# Reading a minibinder's interface with a YgjP-like protein

The target is a YgjP-like metallopeptidase domain-containing protein from Anaerovibrio, or possibly one domain of it. Its binding site spans helices, loops and a strand, mixing hydrophobic and charged side chains.

Target sequence: MRKAIRNLAAGHPMPYRGVTYSLEIRKTLDKPQVKIDGDRLKVNFYKDHPEVPVQVPLVKWYRRRAQHYIISRTAYWSEEMGVSFNKIFIKDQDSRWGSCSSLRNLNFNWRIIMAPDEVIDYLLIHELAHLKEMNHSAAFWKLVSQYDPKYKLHRQWLKDNGKAIFLLLPKLPVSLLDSIFFHVD

The 70-residue minibinder meets this site with two helices and the loop between them.

Starting sequence: SREEELEDFRVELYNLFPVMYFIVRDYTAAKASGEDDEDAFTDEEYEKAVKAFFEQLPELINKYSGVLFN

Predicted complex (target, then binder):
Amino acid sequence: MRKAIRNLAAGHPMPYRGVTYSLEIRKTLDKPQVKIDGDRLKVNFYKDHPEVPVQVPLVKWYRRRAQHYIISRTAYWSEEMGVSFNKIFIKDQDSRWGSCSSLRNLNFNWRIIMAPDEVIDYLLIHELAHLKEMNHSAAFWKLVSQYDPKYKLHRQWLKDNGKAIFLLLPKLPVSLLDSIFFHVD
Amino acid sequence: SREEELEDFRVELYNLFPVMYFIVRDYTAAKASGEDDEDAFTDEEYEKAVKAFFEQLPELINKYSGVLFN
């Protein structure tokens, strides 16, 4: 393992729910804050401290948003689809978007929050569908298409855009943030 | 090489310590302010981070012990 955390530069494009914001970085004596303001994703950092990579407050912000949004939307689709799940886990994986375990646990990569809402919904519907159809059979895709008729477009979007998302904020070799955000009650 | 392994160790330290520093400062600043902040680390989250830090640091030192203590 030889990769250091690289600082993102001001002006870098930062996606959130299908909208791309311009990164703005400020050093401040106030506590760190990340927020959307117009077309900017603003990151305020501590001025008087050792260099903390800007990825740290950004990953915290994205994971909080992913946690809140995914829980709410999964509950919605679970009811619409007439399925029940055990637990939702928000994960930090290198290349996988989601999974459904035999224990009915749903796993989602927090990075999906960068995708358009319809693509996020596709992933949720996909993993919820595994509660009824474990294999990617014709029956499985019929079920997915019932709730997401445009699922082929949304699946293609993930193929076309996924690599760039994973490269934007790659998994860190050691991440204390994982210990905090591993699972949601 | 030894030099390459030491660089890997340095990188892992830089991933571990600055993140823990951020967590501690963000948590303590929120507690001191008393303001509602839905993004702030809760007491439970902070405790998990501290526990993870005390688990990960010895593992990191052991991983590179060959180059650190020769």
């Amino acid at each position: 393992m030889r990769k250091a955390i690289r600082n993102l530069a001001a002006g870098h494009p930062m996606p959130y729910r299908g909208v791309t914001y311009s990164l703005e970085i400020r050093k401040t004596l106030d506590k760190p804050q990340v927020k959307i303001d117009g077309d900017r994703l603003k990151v305020n950092f501590y001025k008087d401290h050792p260099e903390v990579p800007v990825q740290v407050p950004l990953v915290k912000w994205y994971r909080r948003r992913a946690q809140h949004y995914i829980i709410s939307r999964t509950a919605y689709w679970s009811e619409e689809m007439g399925v029940s799940f055990n637990k939702i886990f928000i994960k930090d994986q290198d290349s996988r978007w989601g999974s459904c375990s035999s224990l009915r646990n749903l796993n989602f990569n927090w990075r999906i929050i960068m995708a358009p809402d319809e693509v996020i919904d596709y992933l949720l519907i996909h993993e919820l569908a595994h509660l009824k159809e474990m294999n990617h059979s014709a029956a499985f895709w019929k079920l997915v298409s019932q709730y997401d008729p445009k699922y082929k477009l949304h699946r293609q979007w993930l193929k076309d855009n996924g690599k760039a998302i994973f490269l934007l904020l790659p998994k860190l070799p050691v991440s204390l943030l994982d210990s905090i955000f591993f699972h949601v009650d | 090489s030894r030099e390459e392994e030491l660089e890997d160790f340095r990188v892992e330290l830089y991933n571990l310590f600055p993140v823990m520093y951020f967590i501690v400062r963000d948590y303590t600043a929120a507690k001191a302010s008393g303001e509602d902040d839905e993004d702030a680390f809760t007491d439970e989250e902070y405790e998990k981070a501290v526990k993870a830090f005390f688990e990960q640091l010895p593992e990191l030192i052991n991983k590179y012990s060959g180059v650190l203590f020769n």

All structures here, and every judgment that binding rises, falls or holds, are computed rather than measured. Each trial alters the template, the best design so far, and only improvements carry forward.

## The first helix and nearby positions

Trial 1. Does N15F improve binding to the target?

Prediction: Yes. Asn15, on the binder's first helix, lies against target Ile5 and Pro173. Phenylalanine keeps both and adds Pro53 and Val174, although binder Val11 and Ile23 lose contacts. The ring probably suits this nonpolar patch better than a small polar amide. N15F enters the template.

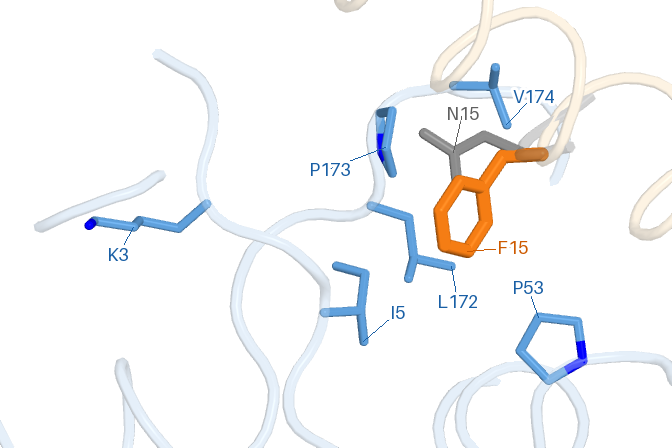
N15F, old side chain gray and new orange, with target residues including Pro53, Pro173 and Val174 in blue. Each close-up shows one of several predicted models, with close polar atoms joined by dashes; a bond that most other predictions lack is treated as absent in the text.

Trial 2. If D8E is introduced, does binding go down?

Prediction: No, it holds steady. Binder Asp8 only grazes target Arg2, and the longer glutamate finds no lasting partner, suggesting a peripheral position.

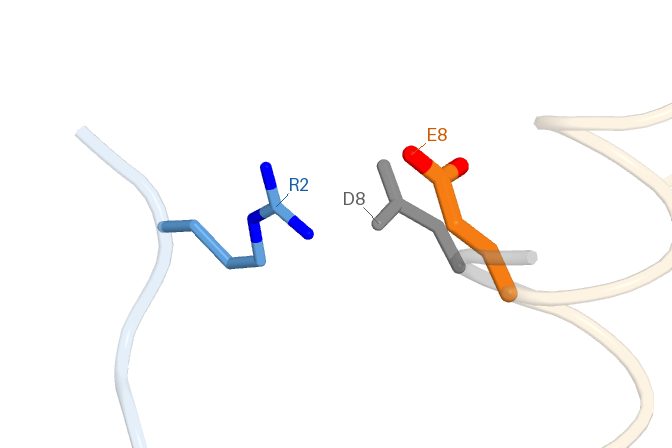
D8E beside target Arg2.

Trial 3. Does the F15V/T42Q/E45D variant bind less well than the template?

Prediction: Yes, less well. The binder's smaller Val15 loses target Pro53, while loop position 42 gives up a faint touch on target Arg64. Binder Asp45 preserves the salt bridge to that arginine. Losing the ring is a plausible cause, though it is not tested alone.

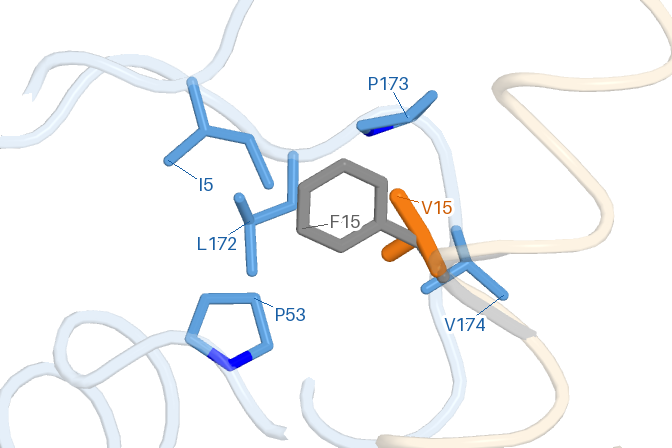
F15V near target Ile5, Pro53, Pro173 and Val174.

Trial 4. Does D8Q/P18F/A40E make the binder stickier?

Prediction: No, about equally sticky. Binder Phe18 settles against target His49, Glu51 and Val52, binder Glu40 pairs with target Lys31, and binder Gln8 has no stable partner. Contacts lost by binder Phe22 and Ile23 may offset the gains.

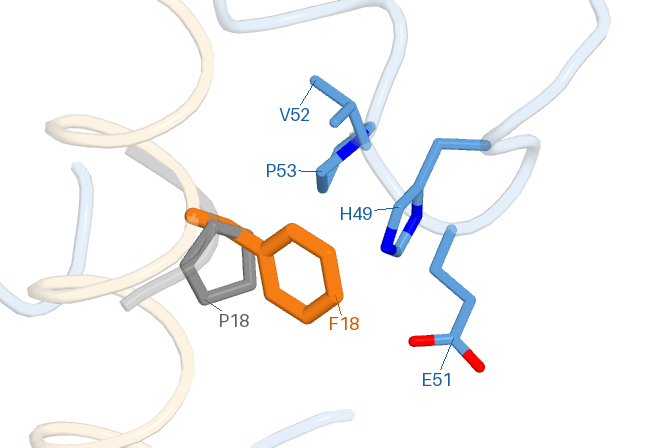
P18F beside target His49, Glu51, Val52 and Pro53.

## The two helices and their connecting loop

Trial 5. Does L16F/E45M/F53M improve binding?

Prediction: No, it makes binding worse. Binder positions 16 and 53 both retain target Leu176. On the second helix, Met45 trades a salt bridge with target Arg64 for packing against it and Phe181, while binder Asp39 and Ala40 lose their backbone hydrogen bonds to that arginine. Disturbing this polar network may be the cost, although the other changes could contribute.

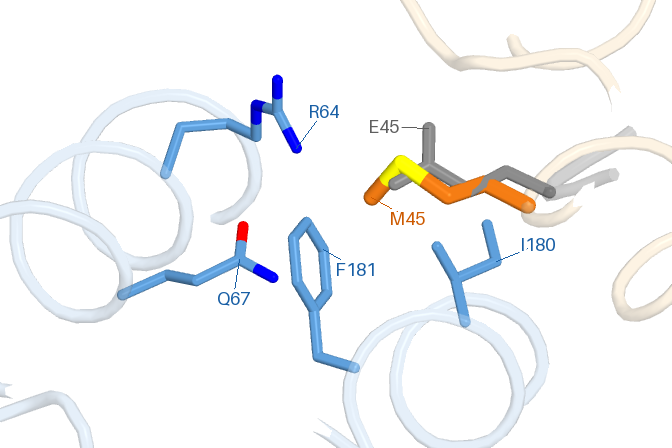
E45M with target Arg64, Ile180 and Phe181.

Trial 6. With Y21L/R25Y/Q56N, does binding drop?

Prediction: No, it holds steady. The binder gives up Tyr21's hydrogen bond to target His49, Arg25's salt bridge to target Asp48 and Gln56's hydrogen bond to target Ser175. Its new Tyr25 rests against target Pro32, Tyr46 and His49. Either this packing compensates or those polar links contribute little.

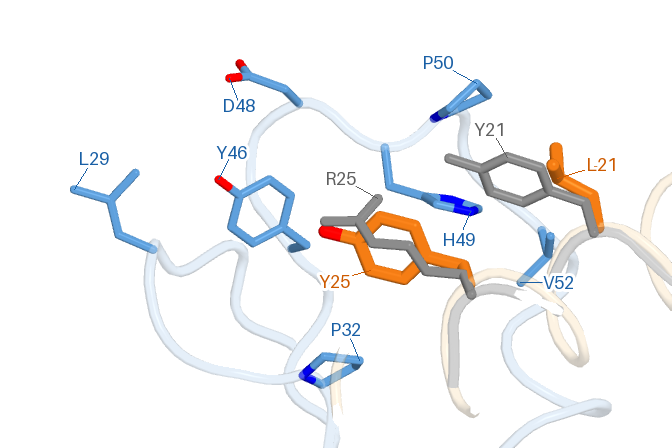
Y21L/R25Y among target Pro32, Tyr46, Asp48 and His49.

Trial 7. Does the E38D variant bind less well than the template?

Prediction: No, just as well. Either acid at this binder loop position only brushes target Arg64, so shortening it seems to sacrifice little.

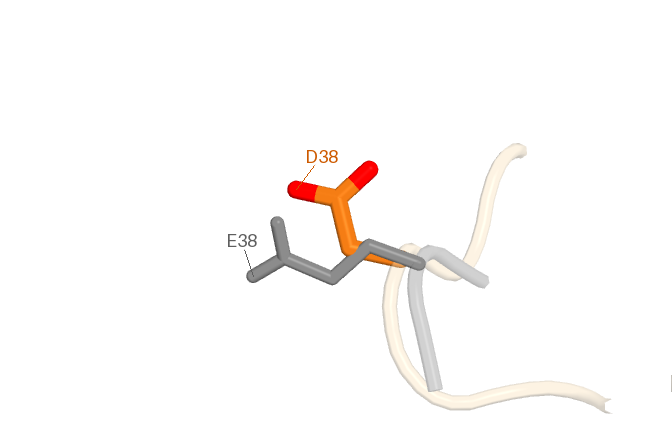
E38D, with no target residue near enough to draw.

Trial 8. Does E4K/F41L/F53H make the binder stickier?

Prediction: No, far less sticky. The variant cannot be placed reliably on the target. In the template, binder Phe41 lies against target Lys60 and Ile180, and binder Phe53 against target Leu176, while binder Glu4 has no lasting contact. Shrinking one aromatic residue and making the other more polar may weaken the interface or the binder's fold.

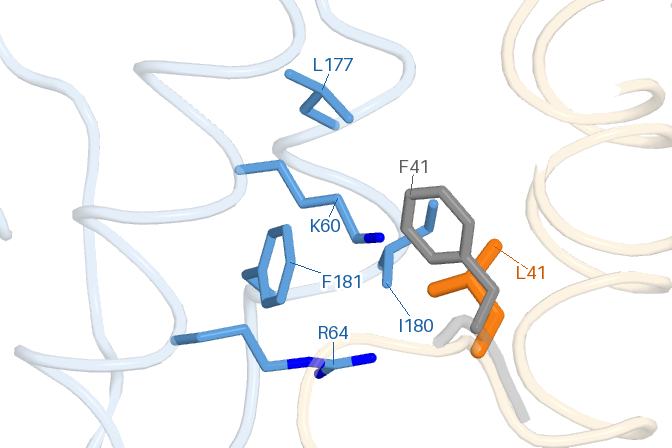
F41L, overlaid on the template's pose, near target Lys60, Ile180 and Phe181.

## The edges of the interface

Trial 9. Does Q56V improve binding?

Prediction: No, it is roughly neutral. Valine cannot make binder Gln56's hydrogen bond to target Ser175 and only skims target Leu176. That bond appears dispensable, perhaps because water can replace it.

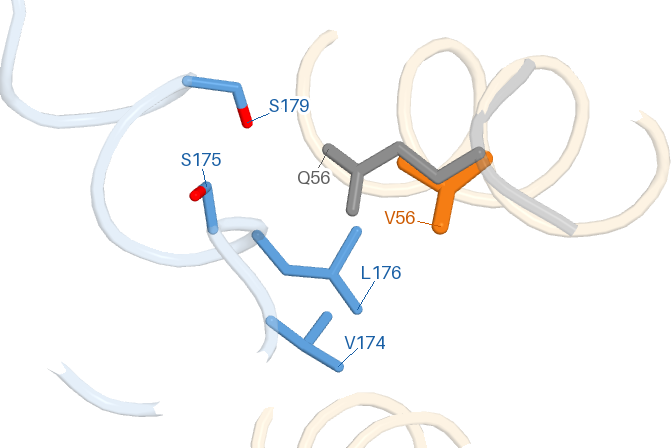
Q56V beside target Ser175 and Leu176.

Trial 10. If E4R is introduced, does binding go down?

Prediction: No, it holds steady. Neither residue engages the target consistently from this early turn of the first helix. Tolerance of a reversed charge here suggests that the phenylalanine changes drive the loss in trial 8.

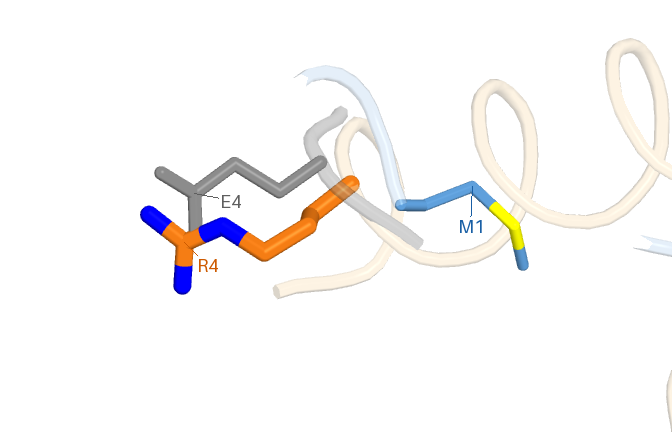
E4R near target Met1.

Trial 11. Does the E38Q variant bind less well than the template?

Prediction: No, just as well. Glutamine, like glutamate, hardly reaches target Arg64, so this loop position does not seem to need its charge.

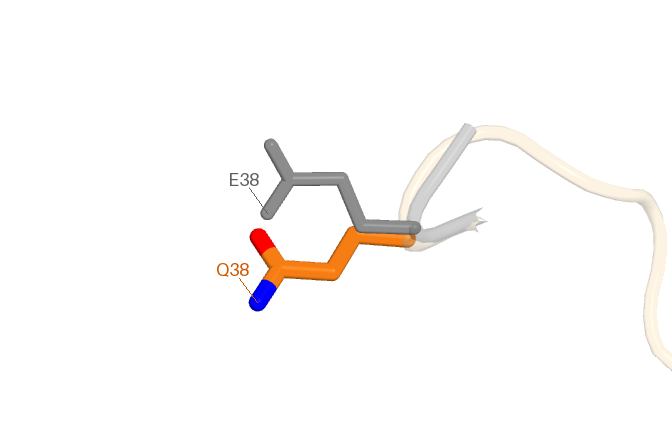
E38Q, with no target residue within drawing range.

## The middle of the first helix and the loop

Trial 12. Does P18A/Y21D/R25L make the binder stickier?

Prediction: Yes, far stickier. Binder Leu25 gives up arginine's salt bridge to target Asp48 and lies against the rings of target Tyr46 and His49. Binder Ala18, like the proline, makes only glancing contact. Binder Asp21 loses tyrosine's packing and hydrogen bond and sits near target Glu51, normally an unfavorable pairing. Meanwhile, binder Val19 gains target Val56 and Leu177.

The contacts alone do not explain so large a gain. Removing proline may let the helix form and seat more easily, but no change is isolated. All three enter the template.

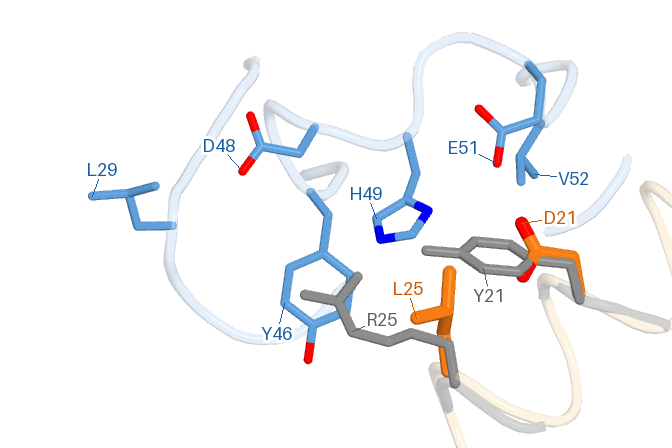
Y21D/R25L with target Tyr46, Asp48, His49 and Glu51.

Trial 13. Does D39F improve binding?

Prediction: No, it makes binding worse. This binder loop residue keeps its backbone hydrogen bonds to target Lys60 and Arg64 but loses its salt bridge to Arg65. New packing against target Arg64, Arg65 and His68 apparently cannot replace an acid on so positive a surface.

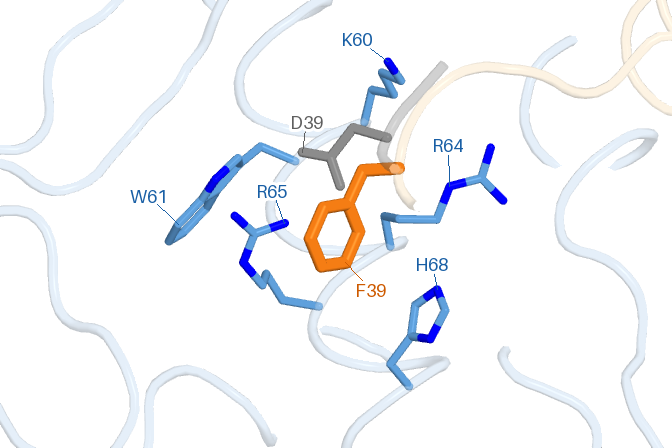
D39F beside target Lys60, Arg64, Arg65 and His68.

Trial 14. With L16V/A18Y/F53M, does binding go down?

Prediction: Yes, it drops sharply. No dependable bound arrangement emerges. In the template, binder Leu16 and Phe53 both meet target Leu176, and the replacements may loosen that packing. Binder Tyr18 could crowd target Glu51, Val52 and Pro53, but trial 4 tolerates phenylalanine there in an earlier template, so bulk alone is a doubtful explanation.

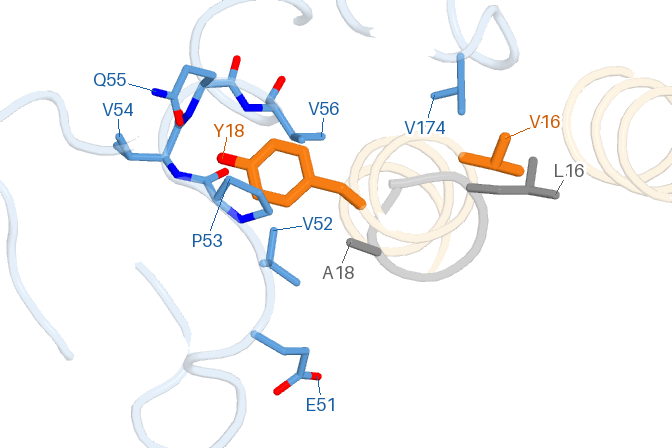
L16V/A18Y, overlaid on the template's pose, near target Glu51, Val52, Pro53 and Val174.

## The flanks of the helices

Trial 15. Does the Q56N variant bind less well than the template?

Prediction: No, just as well. The shorter amide loses the hydrogen bond to target Ser175, again suggesting that this link adds little.

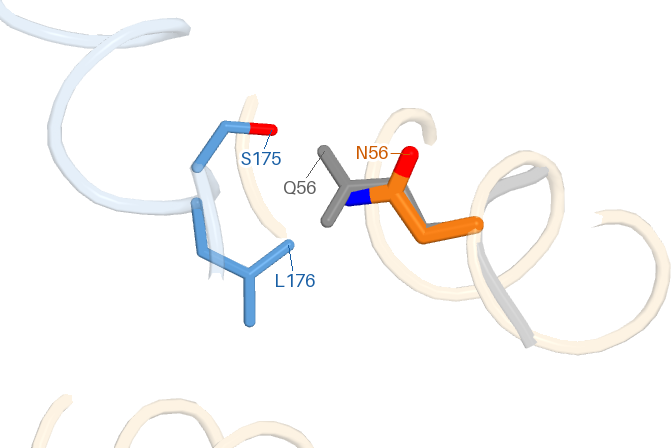
Q56N with target Ser175 and Leu176.

Trial 16. Does K48I make the binder stickier?

Prediction: No, about equally sticky. On the binder's second helix, isoleucine turns a slight touch on target Ser179 into packing, but a small polar serine probably offers little hydrophobic surface to bury.

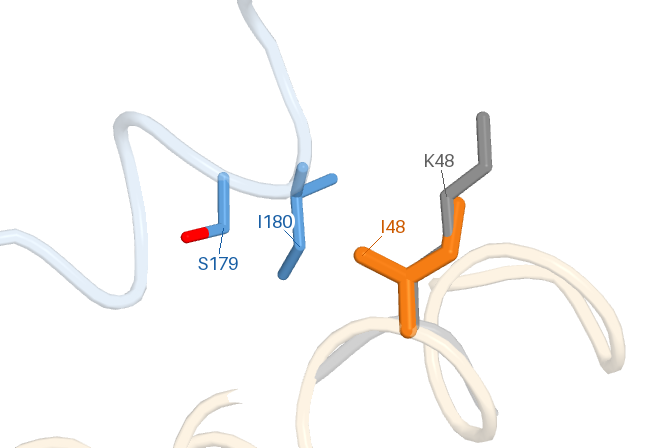
K48I near target Ser179 and Ile180.

Trial 17. Does Y14R/F15E/L25Y improve binding?

Prediction: No, it makes binding worse. Binder position 14 loses its hydrogen bond to the backbone of target Glu51 and its contact with Pro53. Binder Glu15 touches target Ile5 and Pro173 but loses Pro53, Leu172 and Val174, while binder Tyr25 adds target Pro32. Replacing two rings with charges beside a nonpolar patch is the likeliest cause, though the changes are not separated.

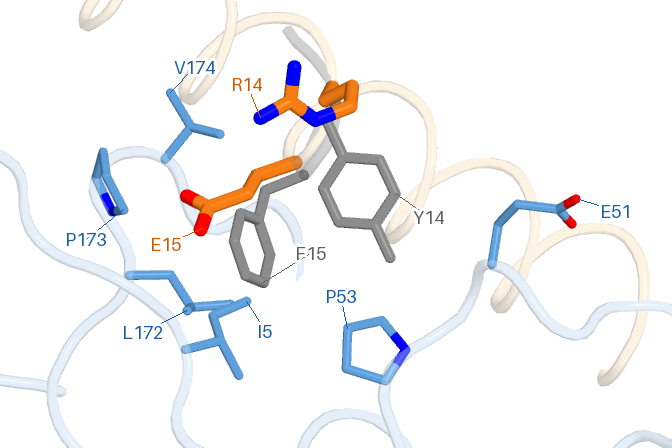
Y14R/F15E among target Glu51, Pro53, Leu172, Pro173 and Val174.

## The whole interface

The best design carries N15F/P18A/Y21D/R25L. It is predicted to bind far better than the start, and its interface is modelled with confidence.

Final sequence: SREEELEDFRVELYFLFAVMDFIVLDYTAAKASGEDDEDAFTDEEYEKAVKAFFEQLPELINKYSGVLFN

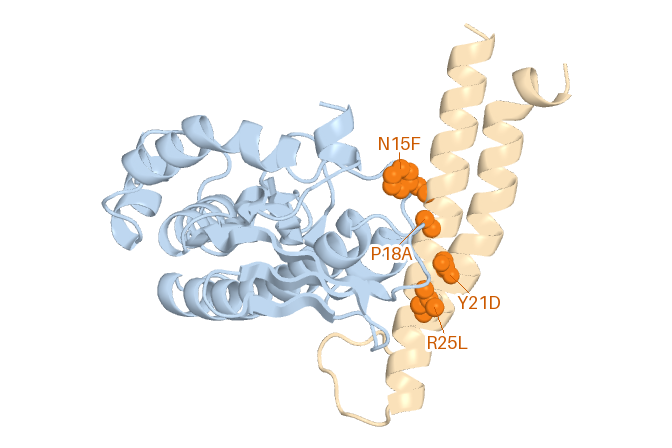
The final complex, target pale blue and binder pale orange, with side chains that differ from the start as orange spheres.

The predictions favor a hydrophobic helical face next to an acidic loop. An aromatic residue at binder position 15 covers target Pro53 and Leu172 to Val174, with binder Tyr14 alongside. The binder's nonpolar Leu16, Val19, Phe41 and Phe53 meet the target helix from Leu176 to Phe181. Binder Phe22, never varied, lies among target Pro32, Val52, Val56 and Pro57.

Acids at binder position 39 and, less certainly, 45 suit target Arg65 and Arg64. The binder's Ala18, Asp21 and Leu25 are favored as a set, while its positions 4, 8, 38, 48 and 56 tolerate the single changes tried.

The predictions argue against trading binder Asp39's charge for hydrophobic bulk. On the evidence of combined changes, they also discourage a small or charged residue at position 15 and thinning the packing at positions 16, 41 and 53.